Minibinder design against an Enterobacterales lipocalin-like domain-containing protein

Target sequence: MQYRKAGMARMVLLALALVLAGCKDKGEAFVGHWVQVKVKEGKKASSLDIELDDGVFHINYKWHTVFTATEFDETLREKKIEAKAESNNVLTVITKFNQTMRLSGDIISFDNKEFKKVN

Starting binder sequence: SLDELLRELEELSRREILTEEDLNELRRIAKELDEIGDVYTFEDDGELTVILDIPVEDVSEEGREILRRIAVEYPSNGDWYVADVEQPIEIQ

Structure prediction before any mutation:
Amino acid sequence: MQYRKAGMARMVLLALALVLAGCKDKGEAFVGHWVQVKVKEGKKASSLDIELDDGVFHINYKWHTVFTATEFDETLREKKIEAKAESNNVLTVITKFNQTMRLSGDIISFDNKEFKKVN
Amino acid sequence: SLDELLRELEELSRREILTEEDLNELRRIAKELDEIGDVYTFEDDGELTVILDIPVEDVSEEGREILRRIAVEYPSNGDWYVADVEQPIEIQ
Repeated sequence: MQYRKAGMARMVLLALALVLAGCKDKGEAFVGHWVQVKVKEGKKASSLDIELDDGVFHINYKWHTVFTATEFDETLREKKIEAKAESNNVLTVITKFNQTMRLSGDIISFDNKEFKKVN
Repeated sequence: SLDELLRELEELSRREILTEEDLNELRRIAKELDEIGDVYTFEDDGELTVILDIPVEDVSEEGREILRRIAVEYPSNGDWYVADVEQPIEIQ
């Protein structure tokens, strides 16, 4: 009967492993490189680089503005933002303004802009 | 209209303390401004920064006067009006 007891123990451990595999970090679908779609004429696309580390999302938000102290006609701006997942499809920036990032289908909505993932 | 949105933004800028309702209004204004121009928002050190890139043709004299009162204007390459509006954030 030892083989049957060992087989039952493996099945229980397998079921336990499946339960544990189901406990993924919320918002993992946000991780990646995302580029703005529906960009206004004359503007360059903004982007999001999103990484997850120890329950915190690190977002590198890049955009182009035309302002410059040196008269450049293109200015890349960059801001590093930290967020946490409220759900699998909502991140909230860790600030008083409480800005949100929402994933719907294959589109992130953030800062009134839409982004698609790029590989 | 752009002038109406800028007047609303100026009204919020006069408040010493922003309530949650004021922040919701600011989010709405930023969204509507982004439909006209190109708007970027982020918070740093207890201040909300709103950068406005607006086509020059859309900025009236009244709009420019409002921006001079509430924002730092930046030179641009001529096709865009660029303004940086900083708003301290305090919540009751």

All structures and binding effects described here are predicted by computation, and none is an experimental result.

Design 1 makes the binder substitutions L26N, E35M, D38E and D44E, and the predicted strength of binding shrinks sharply. In the starting binder, L26 rests against target F97, D38 forms salt bridges with target K43 and K113, and D44 pairs with target K79. The variant cannot be placed reliably on the target. Lost hydrophobic contact or overlong acidic side chains could be responsible. The starting binder remains the current lead.

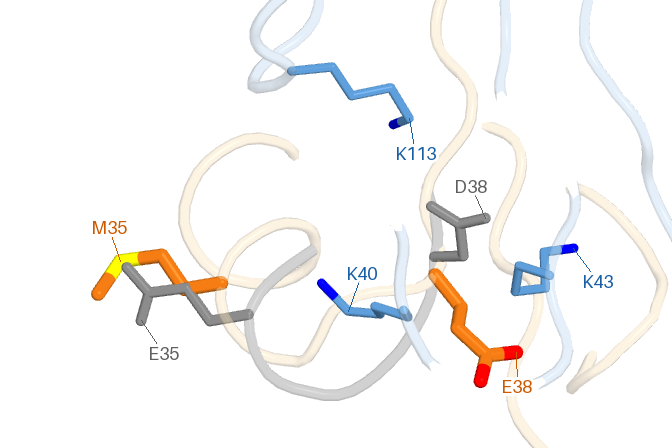
D38E and E35M are overlaid on the earlier pose near target K40, K43 and K113, with old side chains gray, new ones orange and target residues blue. Each close-up shows one of several predicted models, with close polar atoms joined by dashes; the discussion ignores those that don't recur across predictions.

With R27K, Y40R, F42R and D53Y in place, design 2 is predicted to fall far short of the current lead. Binder Y40 and F42 both lie against target W63, and D53 pairs with target K43. No dependable complex emerges once they are replaced, perhaps because the added positive charge faces a lysine-rich surface.

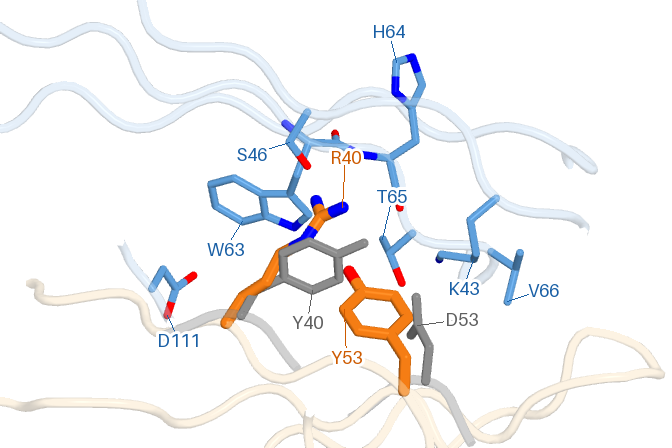
Y40R and D53Y are overlaid on the earlier pose near target K43, W63 and V66.

If the binder undergoes Y74W, P75Y, N77H and V82L, as in design 3, its complex is expected to form much less readily. Of the original residues, only V82 makes substantial contact, with target V66 and F67. The variant's position is uncertain, and its larger side chains may crowd that loop or disturb the binder's fold.

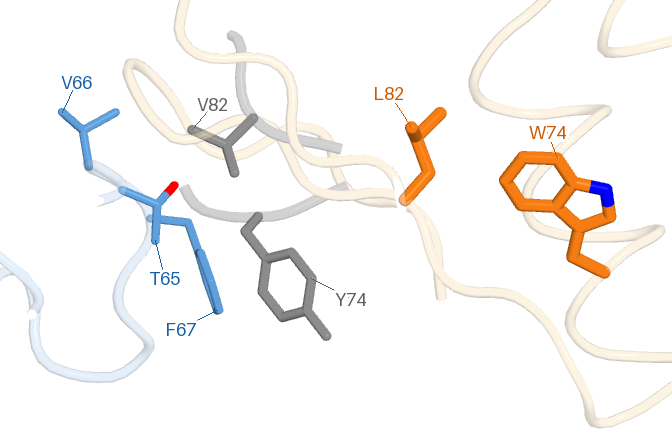
V82L and Y74W are overlaid on the earlier pose near target T65, V66 and F67.

For design 4, the I89A variant, predicted binding weakens greatly. Binder I89 is a loop residue with no steady hold on the target, and the variant has no reliable bound structure, so the contacts do not explain the loss.

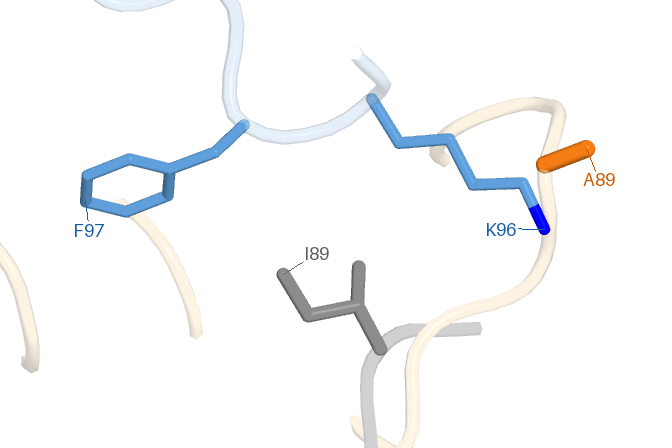
I89A is overlaid on the earlier pose near target K96 and F97.

With Y40I, E43T, D53N and W80M, design 5 is predicted to underperform the current lead by a wide margin. Binder E43 hydrogen bonds to target T95 and the backbone of K96 and F97, while W80 covers target K43 and V66. The new contacts are unresolved, but removing two acids and two aromatic side chains plausibly costs both polar bonds and packing.

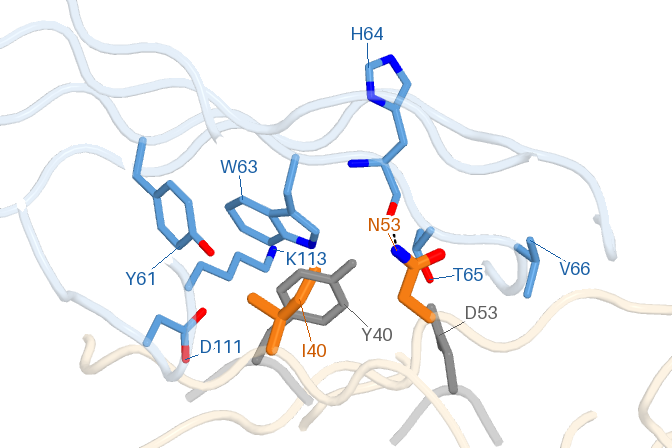
Y40I and D53N are shown near target Y61, W63, T65 and K113.

When the binder takes Y40R, D53E, P75E and Q87F in design 6, its complex is expected to form far more readily. Binder R40 keeps the tyrosine's contacts with target W63 and K113, lies against Y61, and adds hydrogen bonds to target S46 and Y61, despite the positive charges of K43 and K113 nearby. Arginine can do this because it combines a long stem for packing with a hydrogen-donating tip. Binder E53 retains the salt bridge to target K43 and gains a hydrogen bond to T65. Binder E75 settles against target F67, which the proline only grazed, while F87 makes no lasting contact.

Elsewhere, binder T41 replaces L26 against target F97 and gives up its side-chain hydrogen bonds to target Q99 and D111. No single substitution can take the credit, and Y40R also appears in the poorly performing design 2. All four carry forward, and design 6 becomes the current lead.

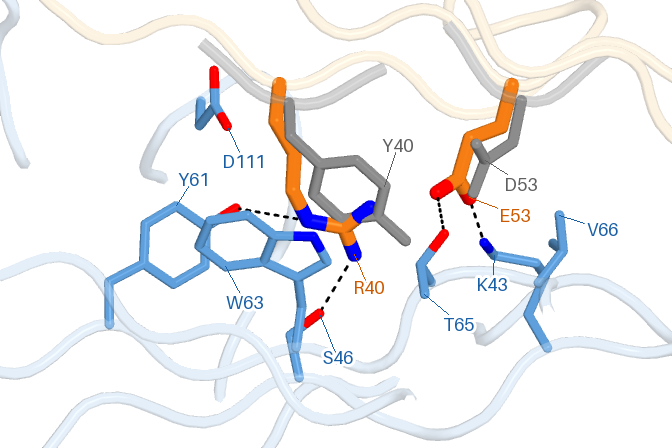
Y40R and D53E are shown near target K43, S46, Y61, W63 and T65.

For design 7, carrying G37D, V39N, R40D and T41N, the computed strength of binding drops steeply. Binder G37, V39 and T41 make backbone hydrogen bonds with target residues including K40, K113 and D111. The variant finds no convincing fit. Asparagine and aspartate favor strands less than valine and threonine do, so this segment may lose its shape along with the arginine's contacts.

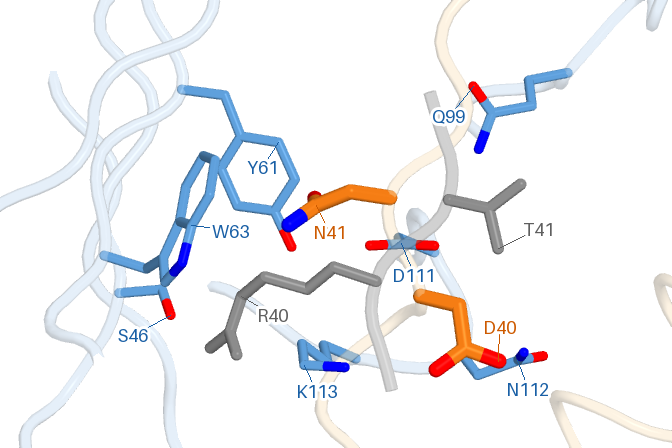
R40D and T41N are overlaid on the earlier pose near target S46, Y61 and D111.

With L23V, E43S, D44R and W80N in place, design 8 is predicted to trail the current lead badly. Its bound arrangement is unclear. Serine is probably too short for the bonds that binder E43 makes to the target's T95 to F97 loop, and D44R puts a positive charge where an acid paired with target K79.

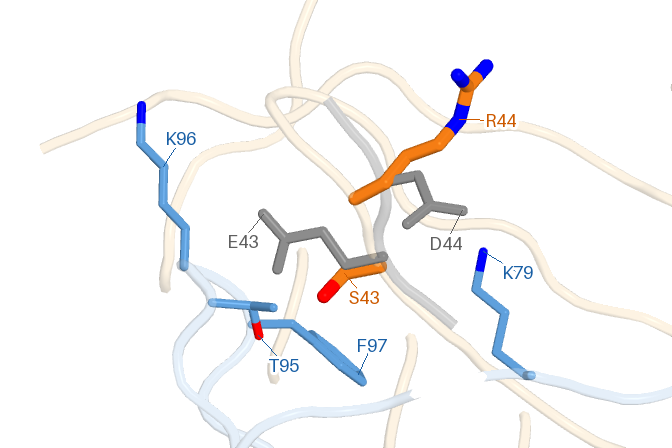
E43S and D44R are overlaid on the earlier pose near target K79, T95, K96 and F97.

If the binder undergoes L23V alone, as in design 9, the modelled complex forms much more readily. Like the leucine, V23 in the binder's second helix touches target F97. Binder E20 and I89 now reach F97 too, while R27 and T41 stop packing against it and D34 loses contact with target N112. The smaller side chain may let the ring seat differently among its neighbors. This suggests that the other substitutions account for the loss in design 8. Design 9 becomes the current lead.

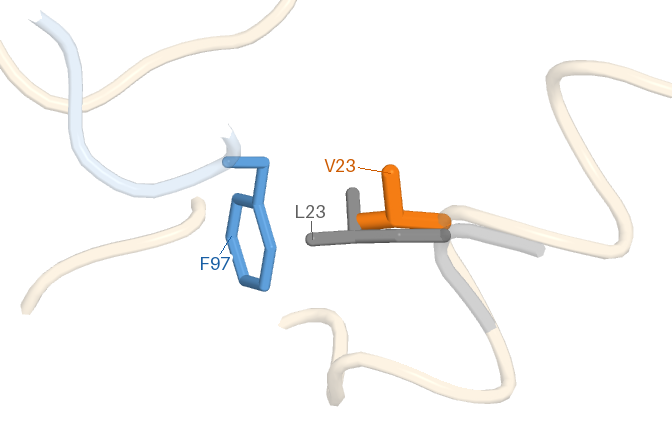
L23V is shown beside target F97.

For design 10, with R40M, T41V, N77D and E90K, predicted binding strength shrinks greatly. In the current lead, R40 hydrogen bonds to target S46 and Y61, and N77 to the backbone of target V66. The variant yields no trustworthy structure, but neither methionine nor charged aspartate can donate a side-chain hydrogen bond, which may matter here.

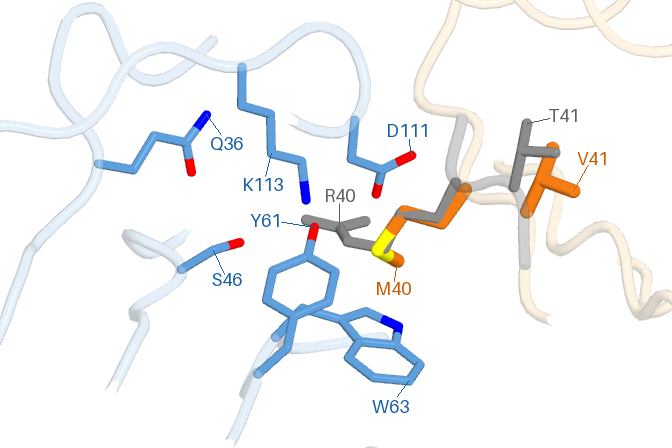
R40M and T41V are shown near target S46, Y61, W63 and D111.

With D34E, N77D, W80Y and E90K, design 11 is expected to bind far less well than the current lead. The substitutions affect binder D34's salt bridge to target K113, N77's bond to target V66 and W80's packing against target K43 and V66. They also put a lysine near target K96. The new contacts cannot be established, and any of these changes could contribute.

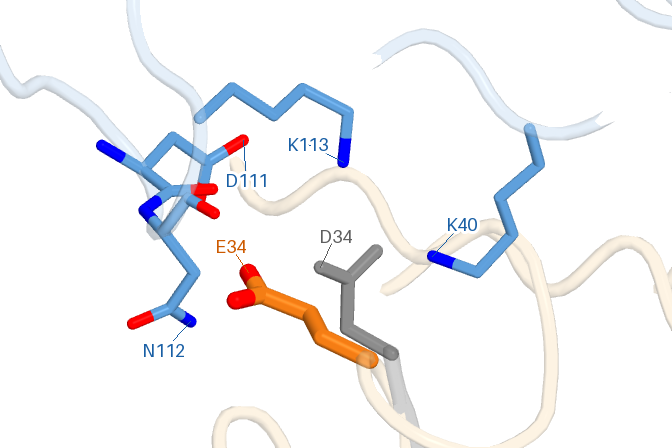
D34E is overlaid on the earlier pose near target K40, N112 and K113.

When the binder takes D38E, V39L, R40H and F42S in design 12, its complex is predicted to form far less readily. All four sit in the binder's first strand, where F42 nestles among target Y61, W63, K79 and I81. No clear binding mode remains. Serine probably leaves that patch uncovered, and histidine lacks arginine's reach.

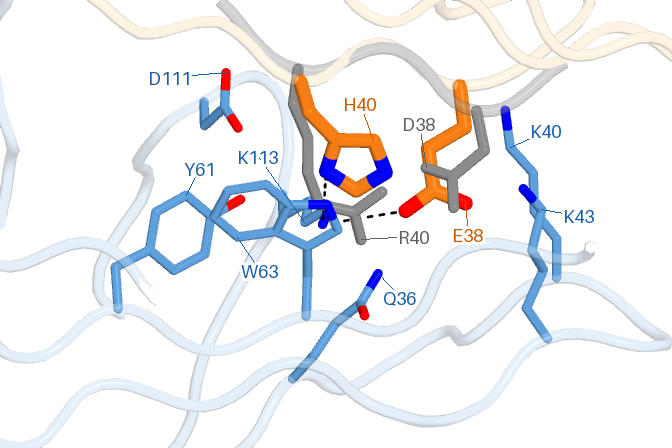
R40H and D38E are shown near target K43, Y61, W63 and K113.

For design 13, combining R40M, T41V, W80Y and E90K, modelled binding weakens sharply. Its placement is again uncertain. It shares three substitutions with design 10 but keeps binder N77, so retaining that residue is not enough. Losing R40's hydrogen bonds and shrinking the ring against target K43 and V66 are possible causes.

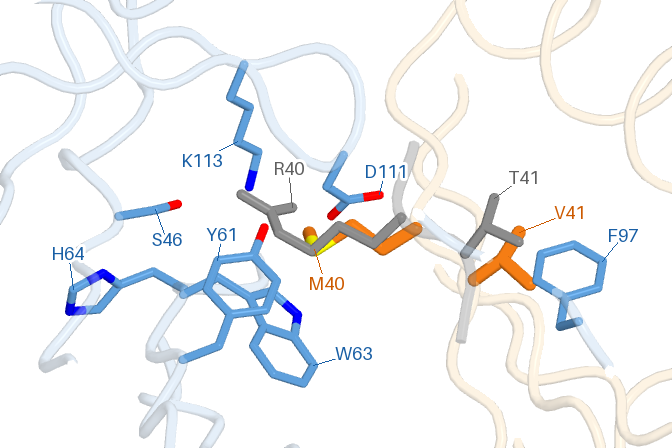
R40M and T41V are shown near target Y61, W63, F97 and D111.

With E20H, V39T, F42E and D44N in place, design 14 is predicted to underperform the current lead heavily. Binder H20 still touches target F97, and T39 keeps the backbone bond to target K113. However, binder E42 loses the phenylalanine's contacts with target Y61, W63 and I81, keeping only K79, and neutral N44 gives up the salt bridge to that lysine. Backbone bonds to target K40 and K96 also disappear. The contacts point to F42E and D44N as the likelier causes.

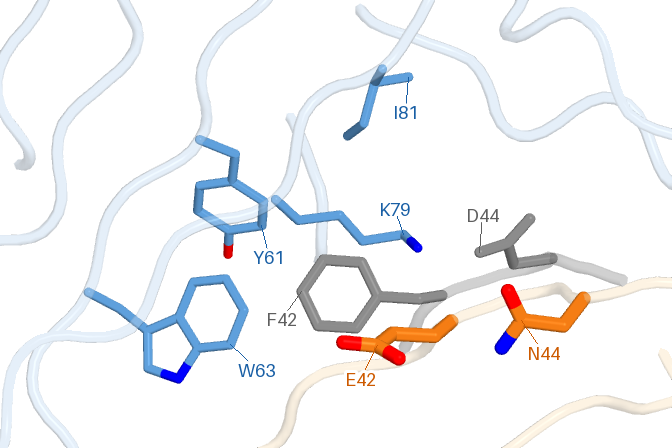
F42E and D44N are shown near target Y61, W63, K79 and I81.

If the binder undergoes E20R, as in design 15, its complex is expected to form about as readily. The arginine lies against target F97 as the glutamate did and adds a hydrogen bond to the backbone of target K96. Either long side chain seems to serve, whatever its charge. The substitution is not carried forward.

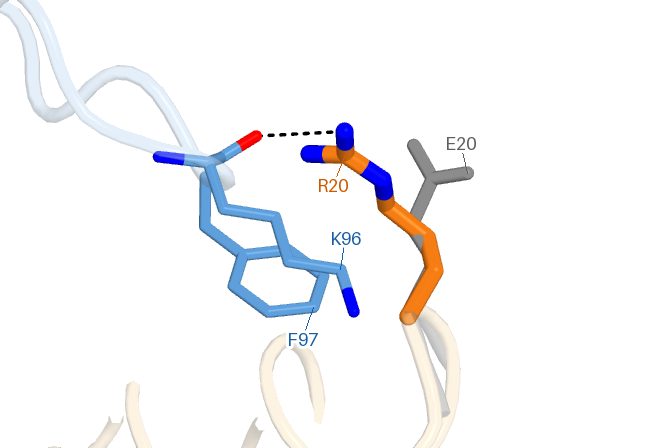
E20R is shown beside target K96 and F97.

For design 16, the D34E variant, the predicted strength of binding shrinks. Binder E34 keeps the backbone bond to target K40 and the salt bridge to K113, and adds a salt bridge to K40 and packing against target N112 and K113. Meanwhile, binder R40 loses its hydrogen bond to target Y61, and D44 its packing against target K79. The longer acid may gain local contacts at the expense of the fit along the first strand.

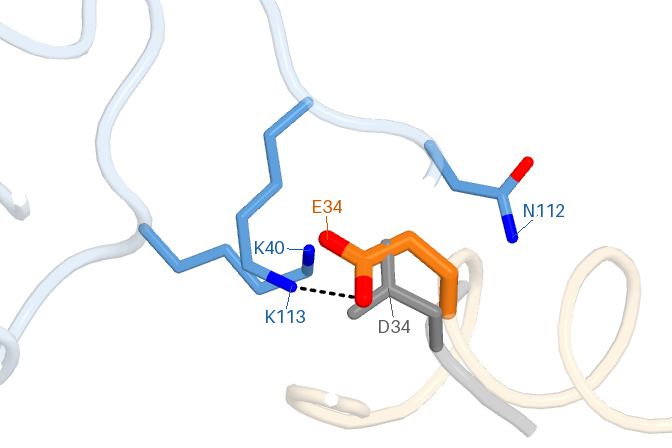
D34E is shown beside target K40, N112 and K113.

With only F42E in place, design 17 is predicted to fall well below the current lead. The variant has no reliable placement. A carboxylate is probably a poor replacement for a ring against target Y61, W63 and I81, even with K79 nearby. This substitution could by itself explain the loss in design 14.

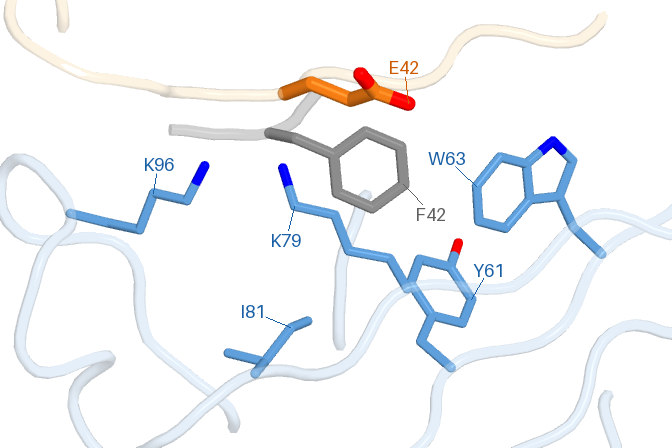
F42E is shown near target Y61, W63, K79 and I81.

When the binder takes G37Q in design 18, the modelled complex forms much less readily. The glycine, just before the first strand, makes a backbone hydrogen bond with target K40, whereas glutamine only brushes target K40 and K43. Binder R40 also loses its bond to target Y61 and its packing against K113, and F42 loses contact with target Y61. Glycine's flexible backbone may be what lets the strand lie properly.

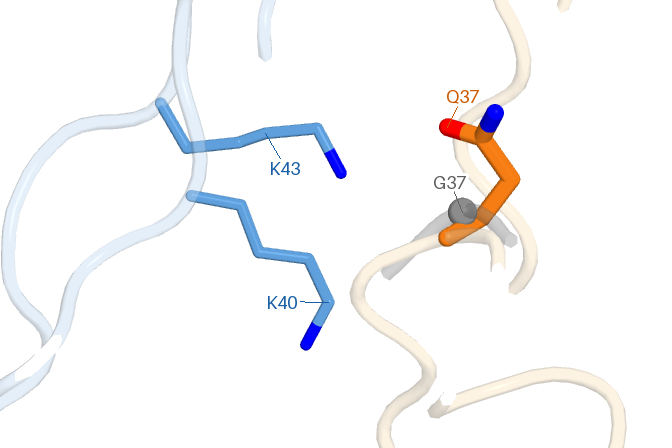
G37Q is shown beside target K40 and K43.

For design 19, the K31R variant, predicted binding strength persists at about the same level. Both long, basic side chains rest against target N112, and binder D44's lost packing against target K79 has no evident cost. The current lead keeps K31.

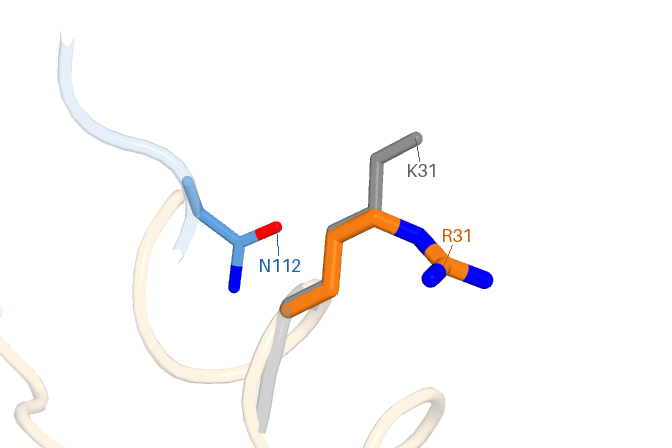
K31R is shown beside target N112.

The best design overall is design 9, which carries L23V, Y40R, D53E, P75E and Q87F. It is predicted to bind far better than the starting binder, and its interface is modelled with confidence.

Final binder sequence: SLDELLRELEELSRREILTEEDVNELRRIAKELDEIGDVRTFEDDGELTVILEIPVEDVSEEGREILRRIAVEYESNGDWYVADVEFPIEIQ

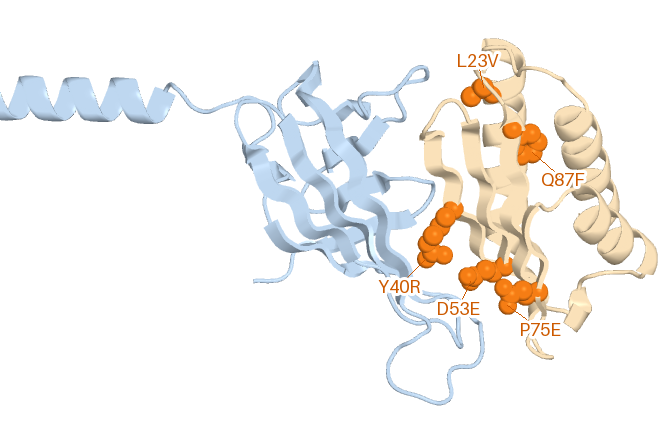
The whole final complex is shown with the target pale blue, the binder pale orange and the side chains that differ from the start as orange spheres.

Against this target, the predictions favor an interface built around the binder's first strand, with G37, V39 and T41 making backbone hydrogen bonds. Single substitutions give the firmest guidance: glycine over glutamine at 37, phenylalanine over glutamate at 42 for the target's Y61, W63 and I81 patch, valine over leucine at 23 beside target F97, and aspartate over glutamate at 34. Isoleucine is also preferred to alanine at 89, as tested in the starting binder. Positions 20 and 31 accept arginine without clear gain.

Less certainly, because these positions change only in groups, the predictions favor R40 reaching target S46 and Y61, acids at 38, 44 and 53 facing target K43, K79 and K113, and E43 bonding to the target's T95 to F97 loop. Binder E75, N77, W80 and V82 supply packing and a hydrogen bond around target V66 and F67. The predictions argue against stripping the hydrophobic ring from 42, replacing the glycine at 37, or removing acids that face the target's lysines, and they show that an extra local contact need not improve the whole fit.